The target is ClpS, the ATP-dependent Clp protease adapter protein from Rhizobium: MGSKDGALKPKTATKPRLKRPRLYKVILVNDDYTPREFVILVLRAVFRMSEETGYRVMMTAHKLGTCVVVVCARDIAETKASEATDLAKDAGFPLMFTTEPEE

The starting binder is an antibody Fv: VH: DVQLVESGGGLVQPGGSRKLSCSASGFTIRSKFLHWVRQAPEKGLEWVAYIIGYESETYYADTVKGRFTISRDDPKNTLFLQMTSLRSEDTAMYYCVRNGDVEEGGPFAFWGQGTTLTVSS VL: DIVMTQATSSVPVTPGESVSISCRSSKSLYEDDVNTFVYWFLQRPGQSPQLLIYRASNRASGVPDRFSGSGSGTAFTLTISRLEAEDVGVYYCMQYNFKSATFGAGTKLELK

Predicted starting complex, target first:
């Protein structure tokens, strides 16, 4: 089910009015097994958050299931998400950070 | 196969300094949780310090804070413990310890063989 | 700091029997504000410690199913069913709140 309208040029066939580089969200996914202080450490160490901001992001993920941590270029988002997830995995915790396009 | 090999122990006089090394193989230490744990003769285990990630975030037990520095050399895949102002109560077997991942047993899953530090006149 | 207490320092054992080793924490470990876990280690004579149980009840890779962990709150137990001669050594409980770790004093199992 792709775009099949051959009569319509994609809206991106010419440069749109102002096209930003496509950005990606890094998303913290809540779990019940990772210590809260460890979540905050990862947010501070990998994402350079203050302790206060890290607490709020962690608590948002706790309450809502997920929280957007940062929006940035794809390569940076994927690198940071992988670094944070691997750090948690290596500490023995199932904490996960994912990426998705911003829309 | 994960291996951790400690070295640099031996006899040191009180007030002296010593740098312990832990050579890692079978994995890259850059983002791992790495600890030093010590065990005095005929005594139990005491956690000493840990280091994580590229930011080199570190934590120390109160008994060593201000005297010991944990660090690593990522190109050499080596963890260090720089010890200064050594006291007789620092006499112990020092273990290099790595957390495992979730499937590897989690925190404190991999231990080296240890290196012995003796602080005595 | 959270204190981990192993009240029994030594237990003489016979192969084939079941043995339980107790550990108590000075704070409840699974409360929202603490959110930390108990770990169990075996140090056999002349060897480095070996992780047996992580997060209270999960066996580490390669650990025989005769080892089991249980407990909650402030009271935790490691049980060894059908003890084998190779199970002698010192057993340590540990709490790990990520920022630091504290070990109990150890419980030594010795063959009679």
């Amino acid at each position: 089910m792709g775009s099949k309208d051959g009569a319509l040029k994609p809206k991106t066939a010419t440069k749109p009015r102002l096209k930003r580089p496509r950005l990606y969200k890094v998303i913290l996914v809540n779990d019940d097994y990772t210590p809260r202080e460890f979540v905050i450490l990862v947010l501070r160490a990998v994402f350079r958050m203050s302790e206060e901001t890290g607490y709020r992001v962690m608590m948002t993920a706790h309450k809502l299931g997920t929280c957007v941590v940062v929006v940035c270029a794809r390569d940076i988002a994927e690198t940071k998400a992988s670094e944070a997830t691997d750090l948690a995995k290596d500490a023995g915790f199932p904490l996960m950070f994912t990426t998705e396009p911003e829309e | 196969d994960v291996q951790l090999v400690e070295s640099g122990g031996g006899l040191v006089q009180p007030g002296g300094s010593r740098k312990l090394s832990c050579s890692a193989s079978g994995f890259t230490i850059r983002s791992k949780f790495l600890h030093w744990v010590r065990q005095a003769p005929e005594k139990g285990l005491e956690w000493v310090a840990y280091i994580i990630g590229y930011e080199s975030e570190t934590y120390y037990a109160d008994t060593v804070k201000g005297r010991f520095t944990i660090s690593r050399d990522d190109p050499k895949n080596t963890l260090f413990l720089q010890m200064t102002s050594l006291r007789s109560e620092d006499t112990a077997m020092y273990y290099c310890v790595r957390n495992g991942d979730v499937e590897e047993g989690g925190p404190f899953a991999f231990w080296g063989q240890g290196t012995t530090l003796t602080v005595s006149s | 700091d959270i204190v981990m207490t192993q009240a029994t320092s030594s237990v003489p054992v016979t192969p084939g029997e079941s043995v339980s080793i107790s550990c108590r924490s000075s704070k409840s470990l699974y409360e929202d504000d603490v959110n930390t876990f108990v770990y169990w280690f075996l140090q056999r004579p002349g060897q480095s410690p070996q992780l047996l149980i992580y997060r209270a009840s999960n066996r580490a890779s390669g650990v025989p199913d005769r080892f089991s962990g249980s407990g909650s709150g402030t009271a935790f137990t490691l049980t060894i069913s059908r003890l084998e001669a190779e199970d002698v050594g010192v057993y340590y409980c540990m709490q790990y709140n990520f920022k630091s770790a504290t070990f109990g004093a150890g419980t030594k199992l010795e063959l009679k």

Binder residues carry HC or LC, for heavy or light chain, and are numbered sequentially along each chain. Unprefixed residues belong to the target. All structures and binding outcomes here come from computation, not experiment.

The site is largely helical, with hydrophobic F38, L41 and L87 among charged residues such as E37, R44 and D90, and with Y33, P35 and F93 in loops. At the start, HC F33 and LC F98 cover hydrophobic surface, while salt bridges join HC K32 to D90, HC E57 to R44 and LC K99 to E37.

## Variant 1

We begin with HC E55Y, HC D101A and LC E31Y. HC E55 rests against A45, HC D101 against K89, and LC E31 has no lasting contact.

Predicted binding is stronger, so all three are carried forward. The pose shifts: HC Y55 meets V46, HC A101 grazes D90, and LC Y31 remains free. Removing acidic groups may suit this partly hydrophobic site, but we cannot separate their effects.

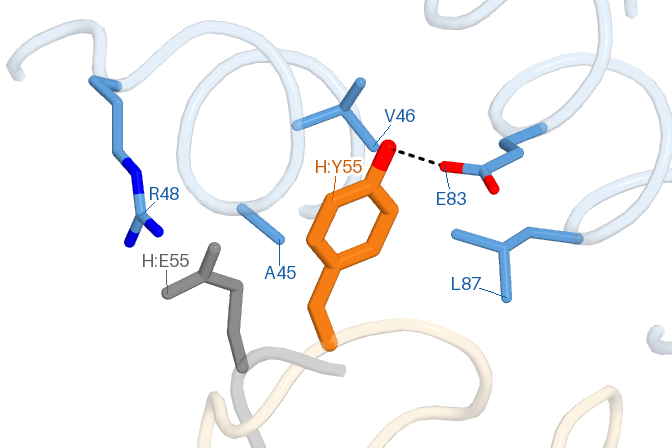
HC E55Y near A45 and V46, with the old side chain gray, the new one orange and target residues blue. Here and below, any dashes link polar atoms that lie close in one sampled model; the description keeps to bonds found in a majority of the models.

## Variant 2

Next come HC G53L, at a position without steady contact, and LC K99Y, where the lysine now brushes E51.

The pair is predicted to weaken binding sharply, and no reliable pose emerges. Leucine may fit the loop poorly, or the lysine's charge may matter.

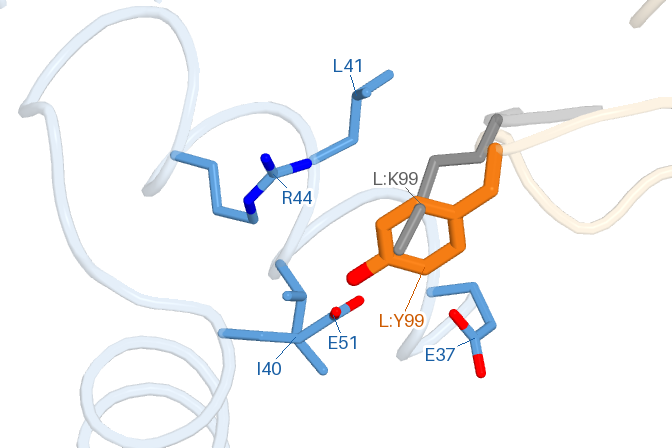
LC K99Y overlaid on the earlier pose, near E37 and E51.

## Variant 3

HC S31L replaces a serine grazing L87, and LC F98H a ring lying against F38 and F93.

These substitutions are predicted to be damaging. HC L31 reaches E83, while LC H98 keeps both aromatic neighbours and adds A91. Plausibly the chemistry is mismatched, with leucine beside an acid and a polar ring in a hydrophobic patch.

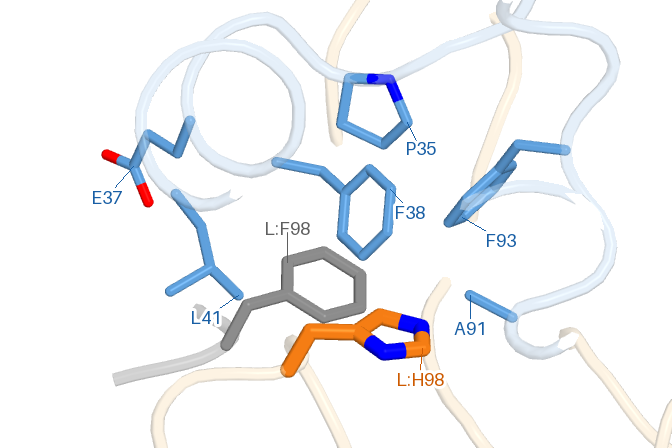
LC F98H among F38, A91 and F93.

## Variant 4

HC Y55G removes the ring touching V46, and LC D32S shortens a residue skimming P35 and R36.

The changes are predicted to be tolerated, without gain, so neither is kept. HC G55 only brushes A45 and LC S32 loses contact. New packing, HC I52 on A45 and LC F98 on A91, may compensate.

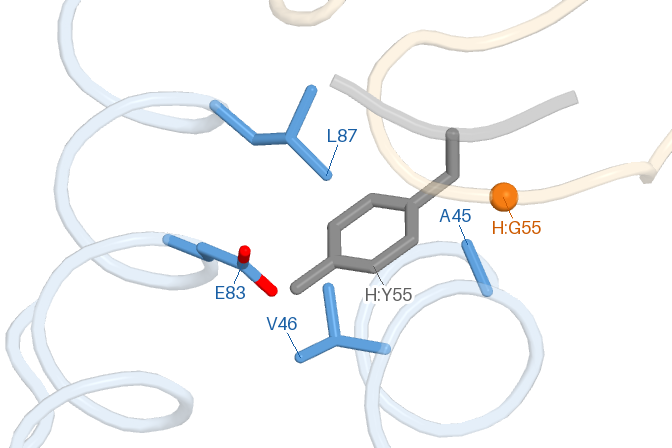
HC Y55G beside A45 and V46.

## Variant 5

Now consider HC Y54V with LC D32Y. The original residues make only glancing contacts, the first with E83, the second with P35 and R36.

Predicted binding is much weaker, and the binder cannot be placed confidently. Such light contacts do not explain the loss.

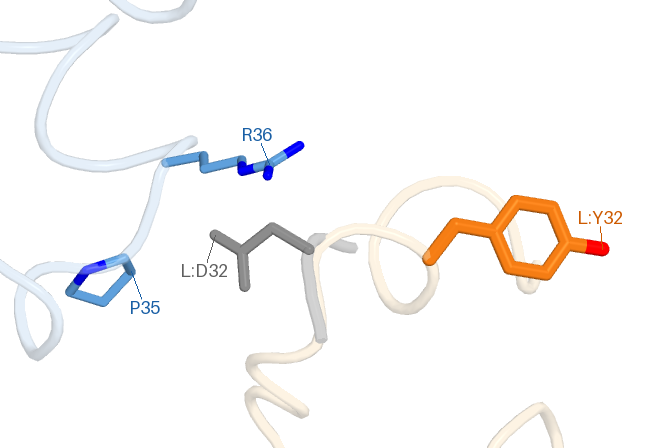
LC D32Y overlaid on the earlier pose, beside P35 and R36.

## Variant 6

HC E57F replaces a glutamate that pairs with R44 and touches A45. LC N35L changes a residue at the fringe of Y33 and P35.

Together they are predicted to destabilize the complex, and the pose is uncertain. Phenylalanine cannot form the salt bridge, which is one possible cause.

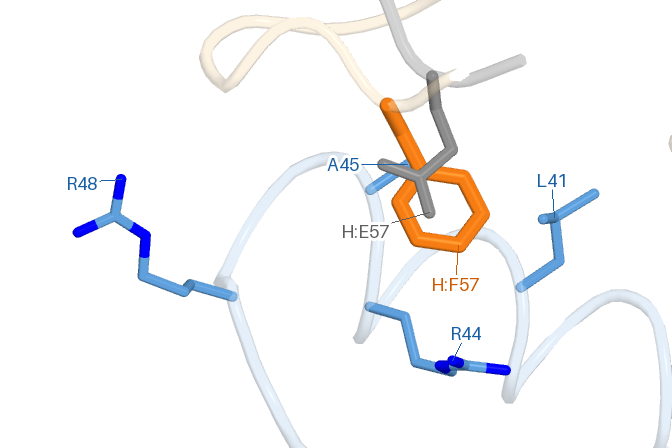
HC E57F with L41, R44, A45 and R48.

## Variant 7

HC I52L and HC G53P alter adjacent CDR-H2 positions. The isoleucine sits against L87, while the glycine has no steady partner.

This pair is predicted to strengthen binding, giving a new best design so far. HC L52 turns to L41 and HC P53 takes over L87, so both target leucines are covered. Proline may also stiffen the loop in a way the earlier leucine could not.

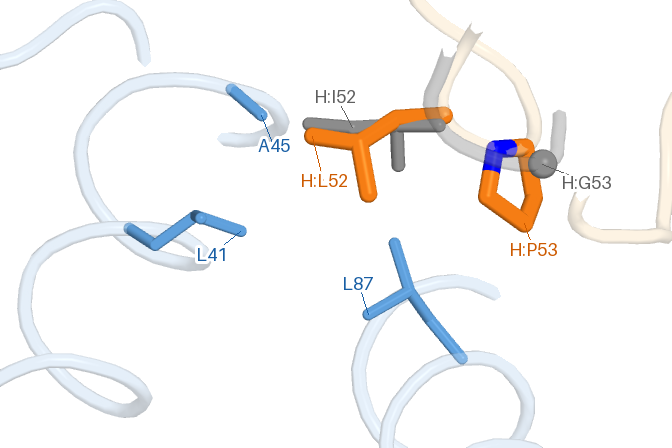
HC I52L and HC G53P with L41, A45 and L87.

## Variant 8

LC F37I and LC F98L each remove a ring. LC F37 contacts P35 and F93, and LC F98 contacts F38, A91 and F93.

The result is predicted to be severely damaging. LC I37 loses steady contact, and LC L98 retains F38 and F93 but not A91. Hydrophobicity alone seems insufficient where broad rings covered the surface.

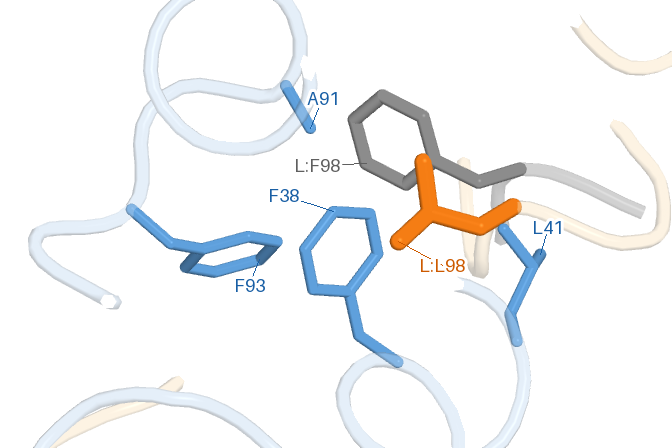
LC F98L facing F38, A91 and F93.

## Variant 9

Here we combine HC K32E, HC L52N and LC D32N. The old residues respectively form a salt bridge with D90, lie against L41 and graze P35.

Predicted binding becomes far weaker, with no dependable pose. An acid facing D90 could repel it, and asparagine is probably a poor partner for L41.

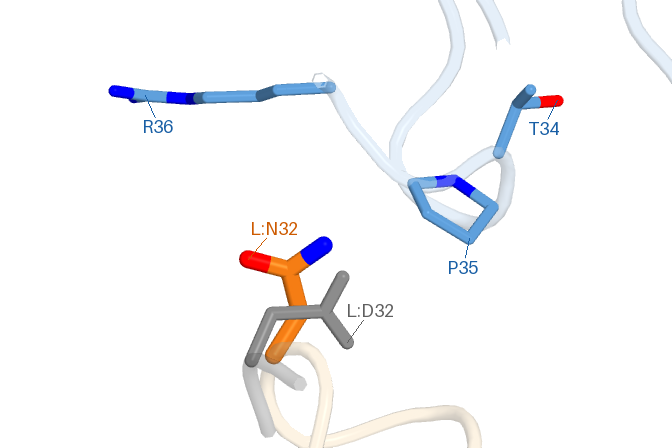
LC D32N overlaid on the earlier pose, near T34, P35 and R36.

## Variant 10

This variant carries HC Y54R and LC N35M. HC Y54 now leans on E83 and hydrogen-bonds to D86. LC N35 touches P35 and hydrogen-bonds to the Y33 backbone.

The substitutions are predicted to destabilize the complex greatly. HC R54 finds no steady partner, LC M35 merely packs against Y33, and the salt bridge between HC R30 and E83 disappears. The lost polar contacts probably contribute.

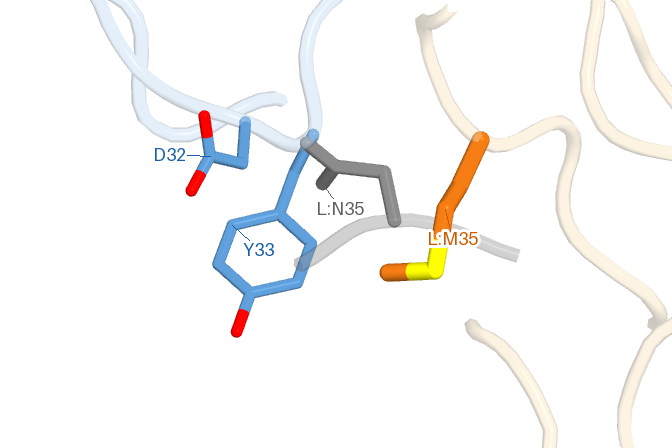
LC N35M near target D32 and Y33, with the old binder overlaid on the new pose.

## Variant 11

HC K32G removes the lysine paired with D90, and LC F98T the ring against F38, A91 and F93.

Predicted binding is again much weaker. No trustworthy pose remains, perhaps because a charge pair and a hydrophobic anchor vanish together.

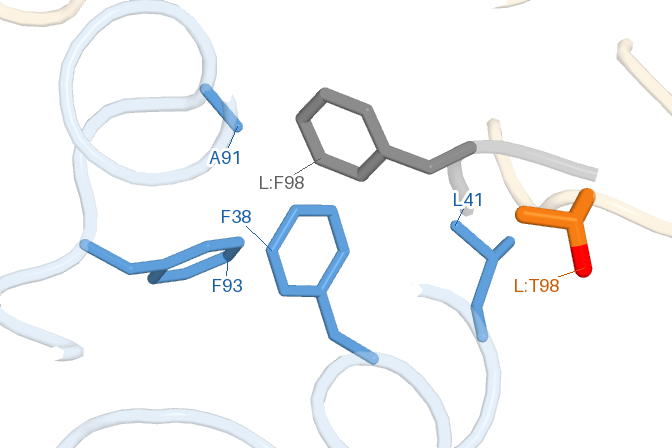
LC F98T overlaid on the earlier pose, near F38, A91 and F93.

## Variant 12

We pair HC Y55R with LC V34G. The tyrosine covers A45 and V46 and hydrogen-bonds to E83, while the valine skims target D32 and Y33.

Predicted binding is essentially unchanged, and we keep the best design so far. HC R55 touches A45 and R48, approaching a like charge, and LC G34 loses contact. New packing of LC Y31 on E37 may offset these costs.

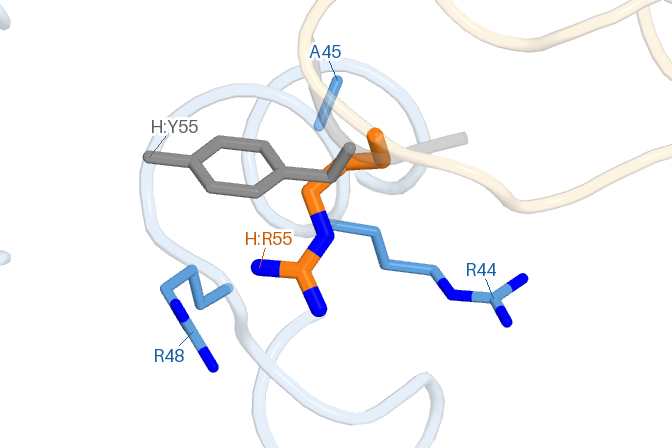
HC Y55R near A45 and R48, with the old binder overlaid on the new pose.

## Variant 13

LC R55F changes an arginine lightly touching A91, G92 and F93. LC F98V shrinks the ring beside F38, A91 and F93.

The combination is predicted to weaken binding. LC F55 packs against F93, while LC V98 contacts F38 and L41 instead of its full former patch. Gains elsewhere apparently fail to make up for the substitutions.

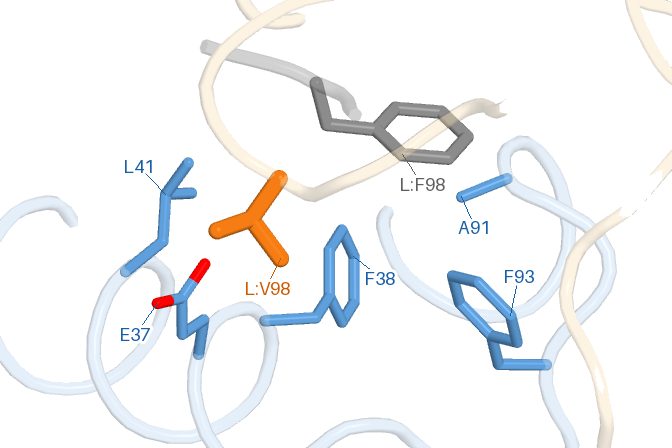
LC F98V with F38, L41, A91 and F93.

## Variant 14

HC Y55G returns, removing the ring that contacts A45, V46 and E83. Its partner is LC D33N, at a position with no steady contact.

This time the pair is predicted to be advantageous, and both are kept. HC G55 only grazes A45 and R48, and LC N33 stays free. HC Y54 gains L87, and HC V102 gains A91 and a backbone hydrogen bond with D90, although HC K32 loses its salt bridge. The benefit may come from this indirect resettling.

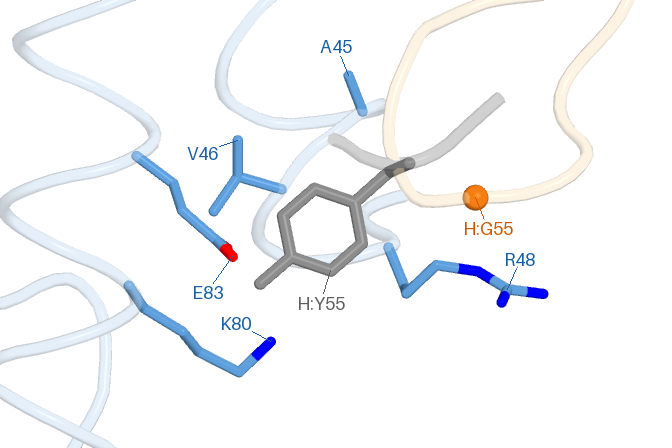
HC Y55G near A45, V46, R48 and E83.

## Variant 15

HC G55Y restores the ring where glycine brushes A45 and R48. LC N35Q lengthens a residue that currently has no steady contact.

Predicted binding is weaker. HC Y55 contacts V46, E83 and L87, LC Q35 grazes Y33 and F93, and the D90 salt bridge returns. However, HC F33 leaves L41, HC L52 leaves A45 and HC Y54 leaves V46, so the ring may be displacing useful packing.

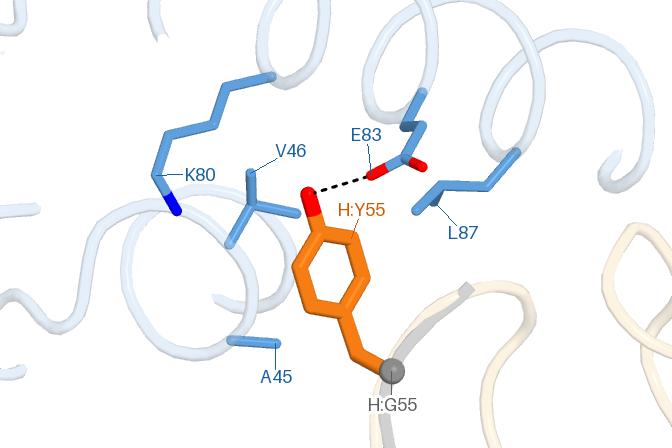
HC G55Y near V46, E83 and L87, with the old binder overlaid on the new pose.

## Variant 16

We try HC G55Y again, now with HC S56G. The glycine being replaced skims A45 and R48, and the serine has no lasting contact.

These substitutions are predicted to stabilize the complex, and both are kept. HC Y55 now lies against V46, F47 and R48, hydrogen-bonding to K80 and, backbone to backbone, to A45. HC K32 regains D90. HC G56 makes no steady contact, but its flexibility may let the tyrosine settle differently.

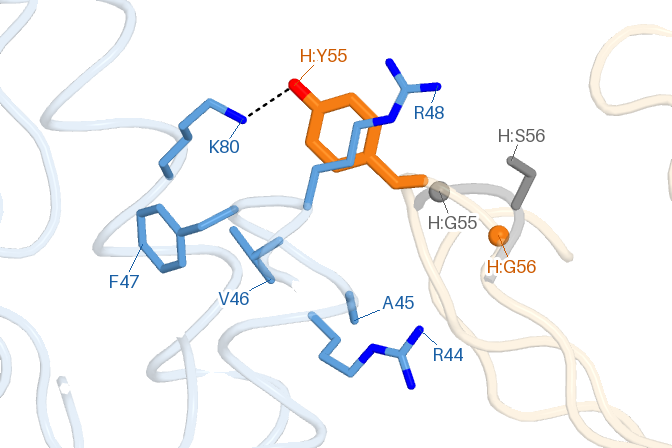
HC G55Y and HC S56G with A45, V46, F47, R48 and K80.

## What the predictions favor

Variant 16 is the best overall, with a confidently modelled interface and far stronger predicted binding than the start. It carries HC I52L, HC G53P, HC E55Y, HC S56G, HC D101A, LC E31Y and LC D33N: VH: DVQLVESGGGLVQPGGSRKLSCSASGFTIRSKFLHWVRQAPEKGLEWVAYILPYYGETYYADTVKGRFTISRDDPKNTLFLQMTSLRSEDTAMYYCVRNGAVEEGGPFAFWGQGTTLTVSS VL: DIVMTQATSSVPVTPGESVSISCRSSKSLYYDNVNTFVYWFLQRPGQSPQLLIYRASNRASGVPDRFSGSGSGTAFTLTISRLEAEDVGVYYCMQYNFKSATFGAGTKLELK

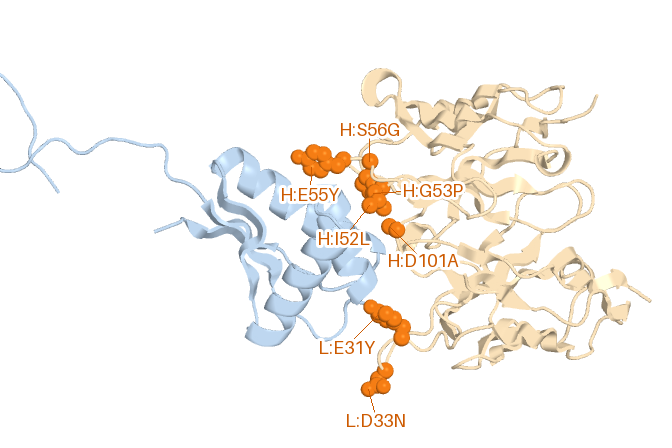
The final complex, with the target pale blue, the binder pale orange and side chains that differ from the start as orange spheres.

The predictions favor hydrophobic cover across L41, A45, V46 and L87, supplied by HC F33, HC L52, HC P53 and HC Y54. HC position 55 is more permissive and depends on context, with tyrosine doing best beside HC G56. On the light chain, they favor rings: LC F98 against F38 and F93, and LC Y31 and LC F37 against P35.

Around this core, the favored design pairs opposite charges: HC R30 with E83, HC K32 with D90, HC E57 with R44 and LC K99 with E51. Small HC A101 rests on D90, beside the backbone hydrogen bond from HC V102.

The predictions discourage replacing LC F98, HC Y54, HC K32 or LC N35, or making HC position 52 polar. Those substitutions always came with others, so individual blame is uncertain. Overall, this target appears to want well-fitted hydrophobic and aromatic side chains, bordered by complementary charges.